The target is a DUF2442 domain-containing protein from Candidatus Aeolococcus gillhamiae, possibly just one domain of it: MWGYRMVDMEHVQVTAVHVLGHLRVRLMFSDGLIRDLDLGPLLDAAPAFARHRRDPTFFSRVRCQDGTIAWPDNTSLDSFVLHGGADPAAAPPPRLIGEHRPPVEVTG

The starting binder is a nanobody, numbered sequentially along its chain: DVQLQASGGGSVQAGGSLRLSCVASQNLSSFYRVGWYRQVPGSQRERVALIRGGNKYYAGSVEGRFTISRDNAKNSIYLQMNNLKPEDSAVYYCRASLFIVYWGQGTQVTVSS

A model of the two together, with the target as the first chain:
Amino acid sequence: MWGYRMVDMEHVQVTAVHVLGHLRVRLMFSDGLIRDLDLGPLLDAAPAFARHRRDPTFFSRVRCQDGTIAWPDNTSLDSFVLHGGADPAAAPPPRLIGEHRPPVEVTG
Amino acid sequence: DVQLQASGGGSVQAGGSLRLSCVASQNLSSFYRVGWYRQVPGSQRERVALIRGGNKYYAGSVEGRFTISRDNAKNSIYLQMNNLKPEDSAVYYCRASLFIVYWGQGTQVTVSS
């Protein structure tokens, strides 16, 4: 008799997004990582994202959706690419501006 | 671009089984990540099952009851759902990605007690 497979907690999800400037975001991930990214290189390679590149107001409407980021037109980017995991690269990666973890809160 | 067509939903009593299928219009093998998500009205979609490379991952609420598989030769992703519970009732969506995310249109699963 084999046991049930344990829940895999290695799923990476975006838990917060903040727009830092045009094509620039701060992302918080479910594993505690924070990444500041310039999405310009990634979005420049994709015709479906032309509006996002030319219209800062539309770009700023990005939100967390379905464990990653998405825009009102249902365009979306894969959270593993945004996290910088060891995935096959078929497109230019986003440019990393900064990366850090928030301090650990001590609880009594 | 890529289109995903989900099917296999339906109504079933608690304890029953369903098998969902998702057919991609193009080479499924080019997608490093494929998965199934589900959504109830008023909530965001939640990940149910994922194949990432060669590894399978499941939400805790479905572990041991659901099995994801992919058949690249048939451009298909499957979700076998066993021992269904009323809380599994949702619209189920398949998803495939390398860096751009593609979604299927969803298929309704309804589990009655």

Every statement about binding, like every structure described here, comes from a computed prediction rather than a measurement.

## Variant 1: R33Y/S97T

What happens when the binder takes a tyrosine in CDR1 and a threonine in CDR3 through R33Y/S97T?

Result: Computed binding goes down. In the starting design, binder R33 forms a salt bridge with the target's loop residue D78 and rests against its F80, while binder S97 hydrogen-bonds to the same aspartate. The variant cannot be placed reliably on the target. Losing the positive charge is a plausible cause, though the added branch at 97 could also matter. The starting design remains the current lead.

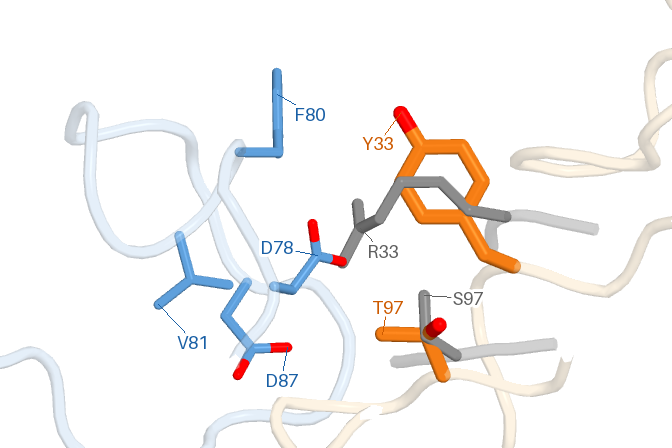
R33Y/S97T with target D78, F80, V81 and D87, showing old side chains in gray, new ones in orange and target residues in blue. Throughout, dashed lines are the polar contacts of just the one model drawn; a bond that most other predictions lack is treated as absent in the text.

## Variant 2: V101H

How does the binder fare with V101H, which puts a polar ring into CDR3?

Result: It is predicted to bind more weakly. Binder V101 lies against target S76, L77 and D78, where a strand runs into a loop. No dependable complex emerges with histidine, but a compact, nonpolar side chain probably suits this surface better.

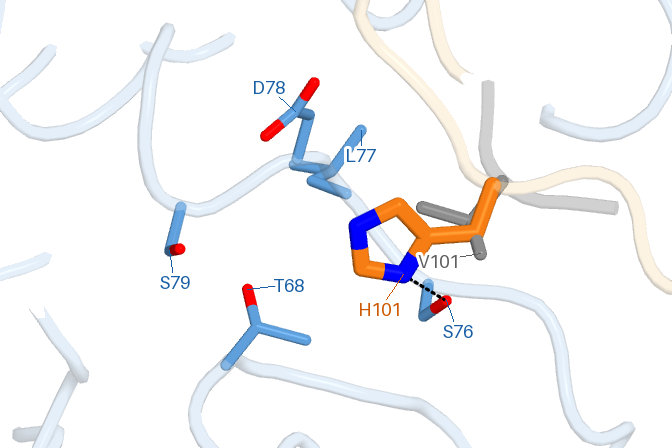
V101H beside target S76, L77 and D78.

## Variant 3: Y32A/L98I/F99L

What follows from Y32A/L98I/F99L, which removes aromatic rings from CDR1 and CDR3 and reshapes a CDR3 leucine?

Result: These mutations are predicted to diminish binding. In the current lead, binder Y32 touches target D87 and P88, L98 touches target A90, and F99 sits among the target's nonpolar L42, V81 and A91. Smaller side chains may cover these surfaces less well, but the variant's placement is uncertain and no single mutation can be blamed.

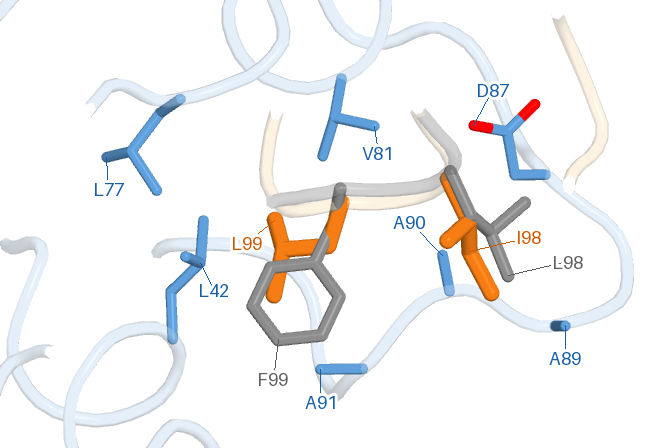
L98I/F99L with target L42, L77, V81, A90 and A91.

## Variant 4: S97K

Binder S97 in CDR3 sits beside an acidic target residue. What does a positive charge, S97K, do there?

Result: The variant is less likely to bind, by the model. Serine hydrogen-bonds to target D78, whereas lysine yields no trustworthy arrangement. Binder R33 and R95 already pair with that aspartate, so another long, charged side chain may have little room and little to add.

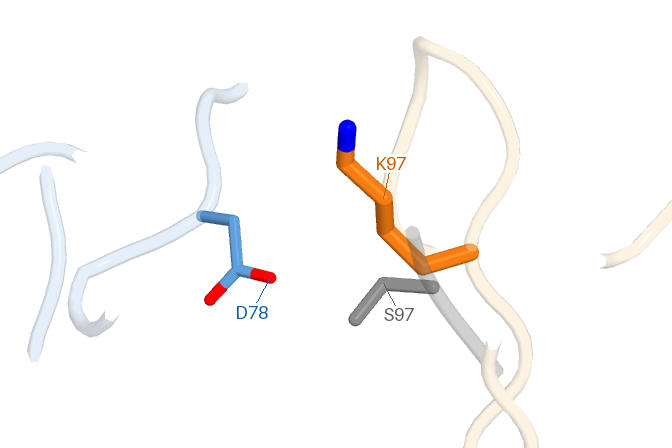
S97K next to target D78.

## Variant 5: R52H/K56D/V101H

How does R52H/K56D/V101H perform, combining a less positive CDR2 with the CDR3 histidine?

Result: Weaker binding is predicted. Beforehand, binder R52 leans on target F80, V101 lines target S76 through D78, and binder K56 has no consistent partner. The new contacts cannot be read with confidence. Since V101H is unfavorable alone, this says little about the CDR2 mutations.

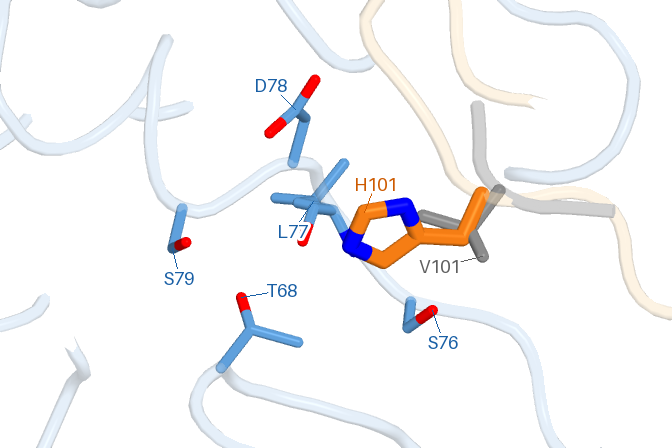
V101H with target T68 and S76 through S79.

## Variant 6: Y32F/S97R

What is the effect of Y32F/S97R, which removes a hydroxyl in CDR1 and adds an arginine in CDR3?

Result: Computed binding falls. The original binder Y32 meets target D87 and P88, and S97 hydrogen-bonds to target D78. The variant finds no convincing position on the target. Arginine may crowd the aspartate, as suspected for lysine, but this pair cannot separate the effects of its mutations.

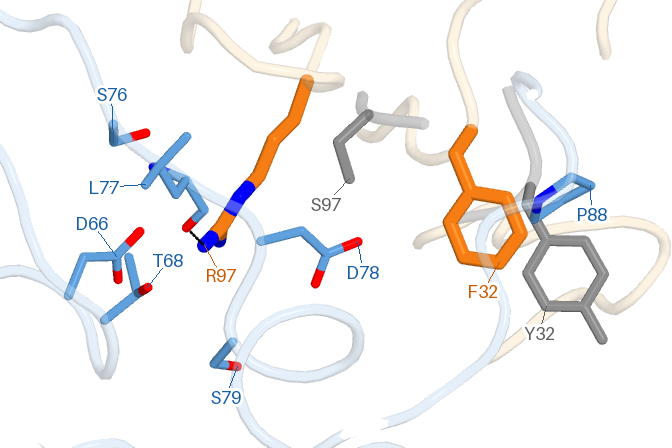
Y32F/S97R with target S76 through S79 and P88.

## Variant 7: V34L/N55R/L98T

With a mutation in each of CDR1, CDR2 and CDR3, how does V34L/N55R/L98T compare?

Result: It is predicted to bind much more tightly. Binder positions 34 and 55 make no lasting target contact before or after. At 98, leucine's contact with target A90 gives way to a threonine that only grazes target D78, and the binder settles in a shifted position.

These local contacts do not explain so large a gain. The mutations may reshape the loops and alter how their neighbors meet the target, but none can be credited individually. All three carry forward in what is now the current lead.

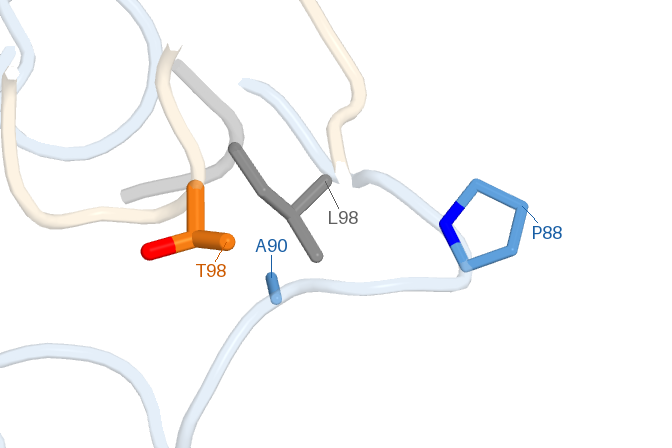
L98T near target P88 and A90.

## Variant 8: Y32I/V101I

What comes of placing isoleucine in both CDR1 and CDR3 with Y32I/V101I?

Result: The pair is predicted to diminish binding. Binder I101 keeps valine's contacts, including a backbone hydrogen bond with target S76. Binder Y32 had rested on target D87, whereas I32 only brushes that residue and others nearby. Binder R33 also loses its packing against target D78, as does Y57 against target D8. Position 32 looks the likelier cause, although it is not isolated.

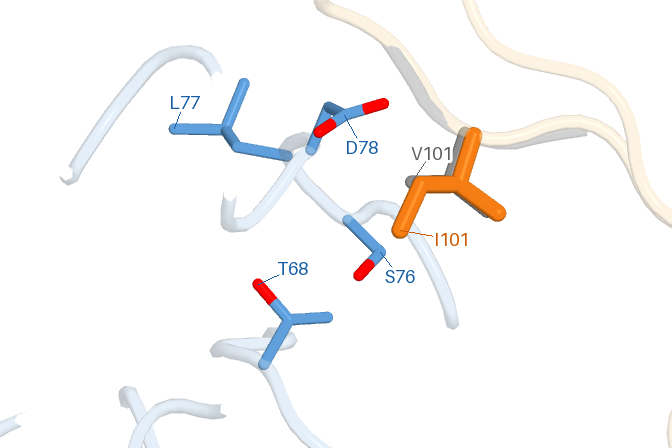
V101I alongside target T68, S76, L77 and D78.

## Variant 9: R33Y

How does the current lead respond to the CDR1 mutation R33Y on its own?

Result: Computed binding drops sharply. Binder R33 here forms salt bridges with target E10 and D78 and hydrogen-bonds to the E10 backbone. Tyrosine still touches target D78 and F80 but makes none of those polar links. The binder shifts, and its Y32 leaves target D87. This acidic patch appears to need the charge as well as the bulk.

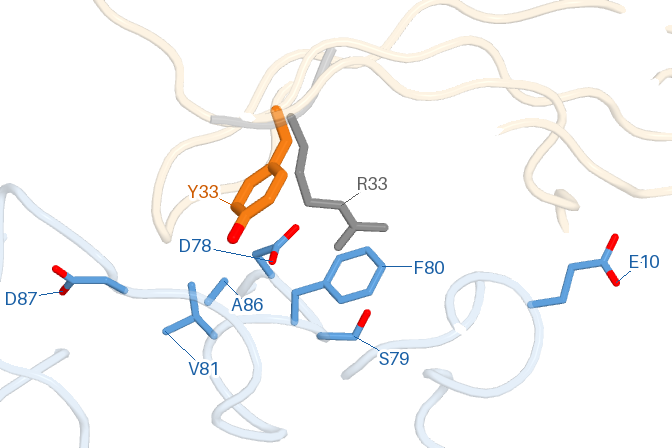
R33Y among target E10, D78 and F80.

## Variant 10: Y57K

What does Y57K do by placing a CDR2 lysine near acidic residues early in the target chain?

Result: Predicted binding is about the same. Binder Y57 lies against target D8, E10 and H11, while lysine forms a salt bridge with D8 and still touches the others. Packing is lost between binder Y32 and target D87, and between binder R33 and target D78. Gains and losses may cancel, and the current lead keeps its tyrosine.

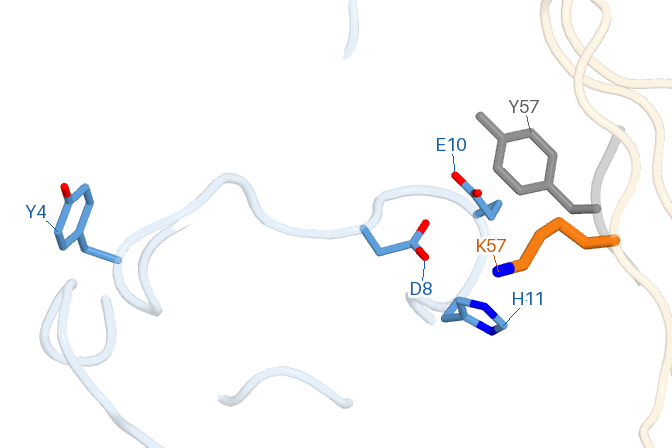
Y57K with target Y4, D8, E10 and H11.

## Variant 11: Y32F

What happens when Y32F alone removes the hydroxyl from this CDR1 ring?

Result: The mutation is predicted to boost binding. Tyrosine contacts target D87, whereas phenylalanine settles against target F80 and V81 in a helix and A86 in a loop. The binder's framework Q44 also gains contact with target D66. A fully nonpolar ring probably suits this hydrophobic patch better. Y32F joins the current lead, which suggests that S97R was the trouble in variant 6, though the surrounding sequence differed.

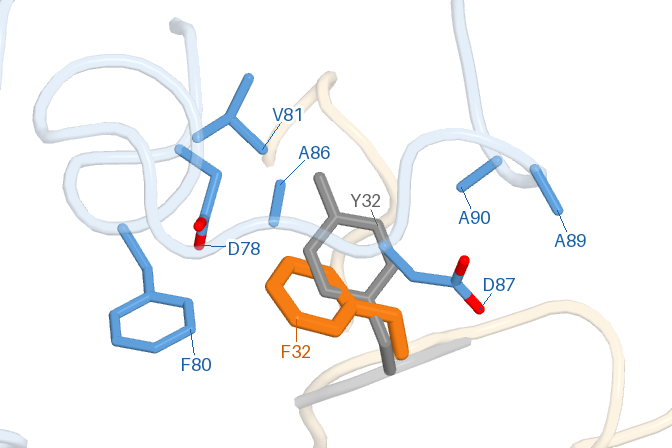
Y32F beside target F80, V81, A86 and D87.

## Variant 12: G53D

How does an acidic side chain in CDR2, introduced by G53D, affect the design?

Result: Computed binding is essentially unchanged. Neither glycine nor aspartate engages the target consistently, and binder Q44 loses its contact with target D66 at no evident cost. The mutation is not kept.

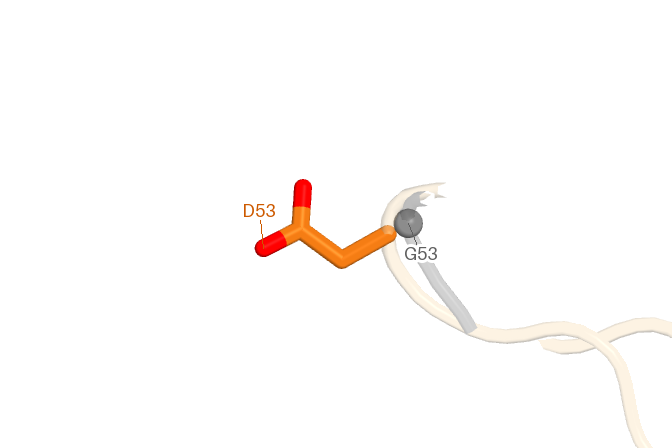
G53D, with no target residue near enough to draw.

## Variant 13: S30N/G54S

What do the small polar mutations S30N/G54S, in CDR1 and CDR2, do together?

Result: The variant is more likely to bind, by the model. Neither position has a regular target partner before or after. Elsewhere, binder Y57 gains packing against target H11, while Q44 loses it against target D66. The contacts offer no clear explanation, though an effect on loop shape is possible. Both mutations enter the current lead.

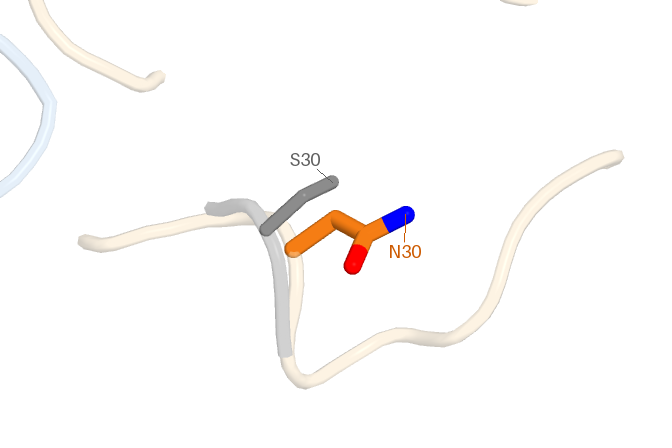
S30N, with no target residue close enough to show.

## Variant 14: F32R/R33V/V101Q

What follows when F32R/R33V/V101Q moves the CDR1 arginine over by one place and adds a glutamine to CDR3?

Result: Far weaker binding is predicted. In the current lead, binder F32 covers target F80 and A86 through P88, R33 links target D78 and the E10 backbone, and V101 lies along the target's strand. The variant gives no reliable complex. Each mutation changes the chemistry of an established contact, so any of them could contribute.

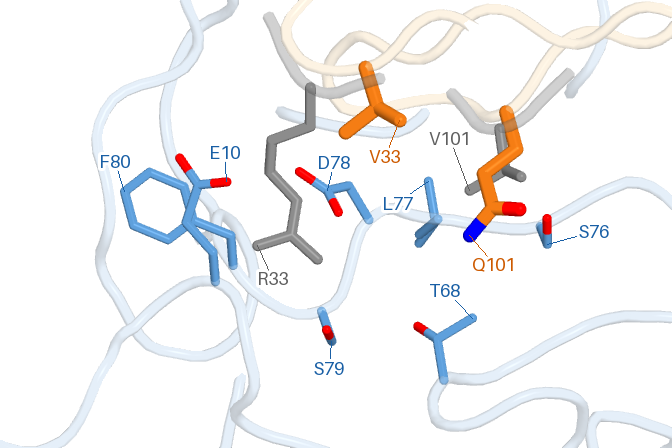
R33V/V101Q with target E10 and S76 through F80.

## Variant 15: Y57I/I100Y

How does the design fare when Y57I/I100Y exchanges residue types between CDR2 and CDR3?

Result: Computed binding goes down steeply. Binder I57 keeps target E10 and H11 but loses D8. Binder I100 touches only target F49, while tyrosine also reaches target L42, A46 and L77 and hydrogen-bonds to the L42 backbone. Meanwhile, binder F99 loses target A46 and L77. The new ring may be displacing its neighbor, although Y57I could share the blame. A residue can gain contacts while the design as a whole suffers.

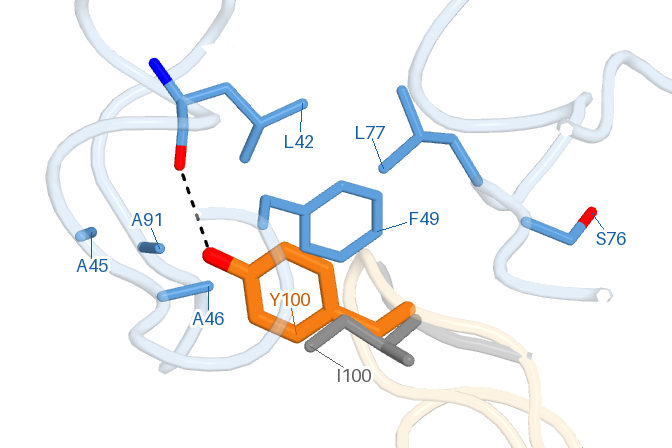
I100Y among target L42, A46, F49 and L77.

## Variant 16: S97R

What does the CDR3 mutation S97R do without an accompanying change?

Result: The variant is far less likely to bind, by the model. Serine's hydrogen bond to target D78 is present in the current lead, and with arginine no credible binding position emerges. Together with S97K, this suggests that the position needs a small side chain, however attractive the opposite charges look.

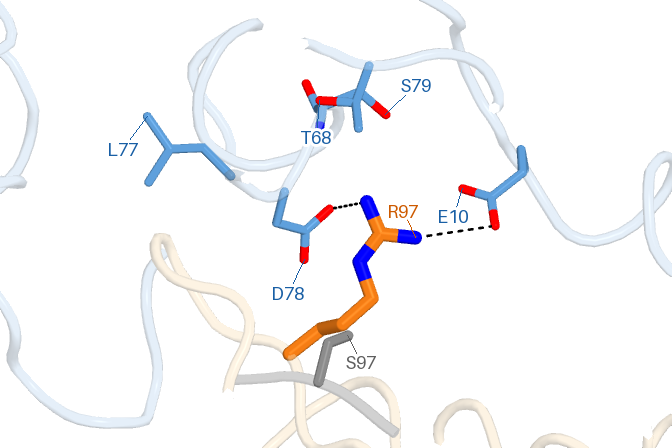
S97R near target E10, L77, D78 and S79.

## Variant 17: R33Q/F99Y

What is the effect of R33Q/F99Y, which removes a CDR1 charge and adds a hydroxyl to the CDR3 phenylalanine?

Result: The pair is predicted to diminish binding greatly. Binder Q33 only skims target D78, lacking arginine's salt bridge and its hydrogen bond to target E10. Binder Y99 gains a hydrogen bond to the target's L42 backbone and contact with A91, but gives up target A46, D87, A89 and A90. Binder F32 also leaves target F80. Given R33Y, the lost charge may be explanation enough, leaving the effect of F99Y unresolved.

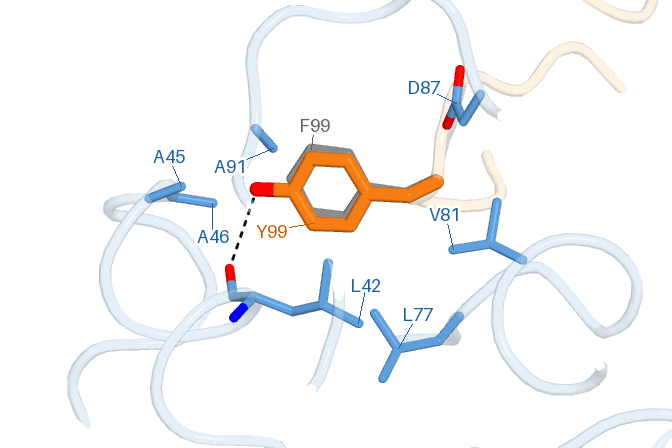
F99Y with target L42, A46, L77, V81 and A91.

## Variant 18: R52K

How does R52K compare, exchanging one positive side chain for another in CDR2?

Result: It is predicted to bind more weakly. Like arginine, lysine touches target E10 and F80 and forms a salt bridge with E10, so the contacts do not account for the difference. Arginine's flat, broad tip may fit these partners better. The current lead retains R52.

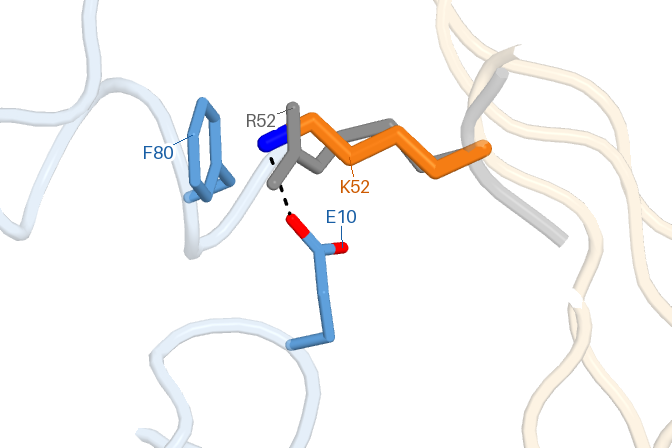
R52K beside target E10 and F80.

## The final design

The best design overall is variant 13, which carries S30N/Y32F/V34L/G54S/N55R/L98T. Its interface is modelled with confidence, and it is predicted to bind much more tightly than the starting design.

Its sequence is: DVQLQASGGGSVQAGGSLRLSCVASQNLSNFFRLGWYRQVPGSQRERVALIRGSRKYYAGSVEGRFTISRDNAKNSIYLQMNNLKPEDSAVYYCRASTFIVYWGQGTQVTVSS

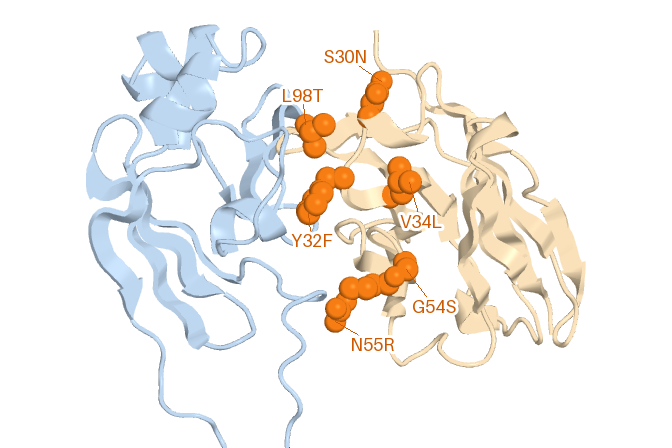
The whole final complex, with the target in pale blue, the binder in pale orange and side chains that differ from the start as orange spheres.

## What this target wants

The predictions favor a binder organized around target D78, with salt bridges from binder R33 and R95 and a hydrogen bond from a small serine at 97. Nearby, they prefer arginine to lysine at binder 52, against target E10 and F80, while binder 57 accepts tyrosine or lysine.

Nonpolar contacts surround this center. Phenylalanine is favored at binder 32, beside target F80 and A86, and valine suits binder 101 along target S76 and L77. Binder F99 fills the patch around target L42 and V81, with I100 against target F49, although neither was mutated alone. The binder's framework adds support through Q44, R45 and W103 at target D66.

The predictions argue against removing the charge at binder 33, putting a long basic residue at 97 or making 101 polar, and more tentatively against shrinking the ring at 32 or enlarging 100. They also favor keeping V34L/N55R/L98T and S30N/G54S as groups, since loop positions with little direct target contact can still improve computed binding.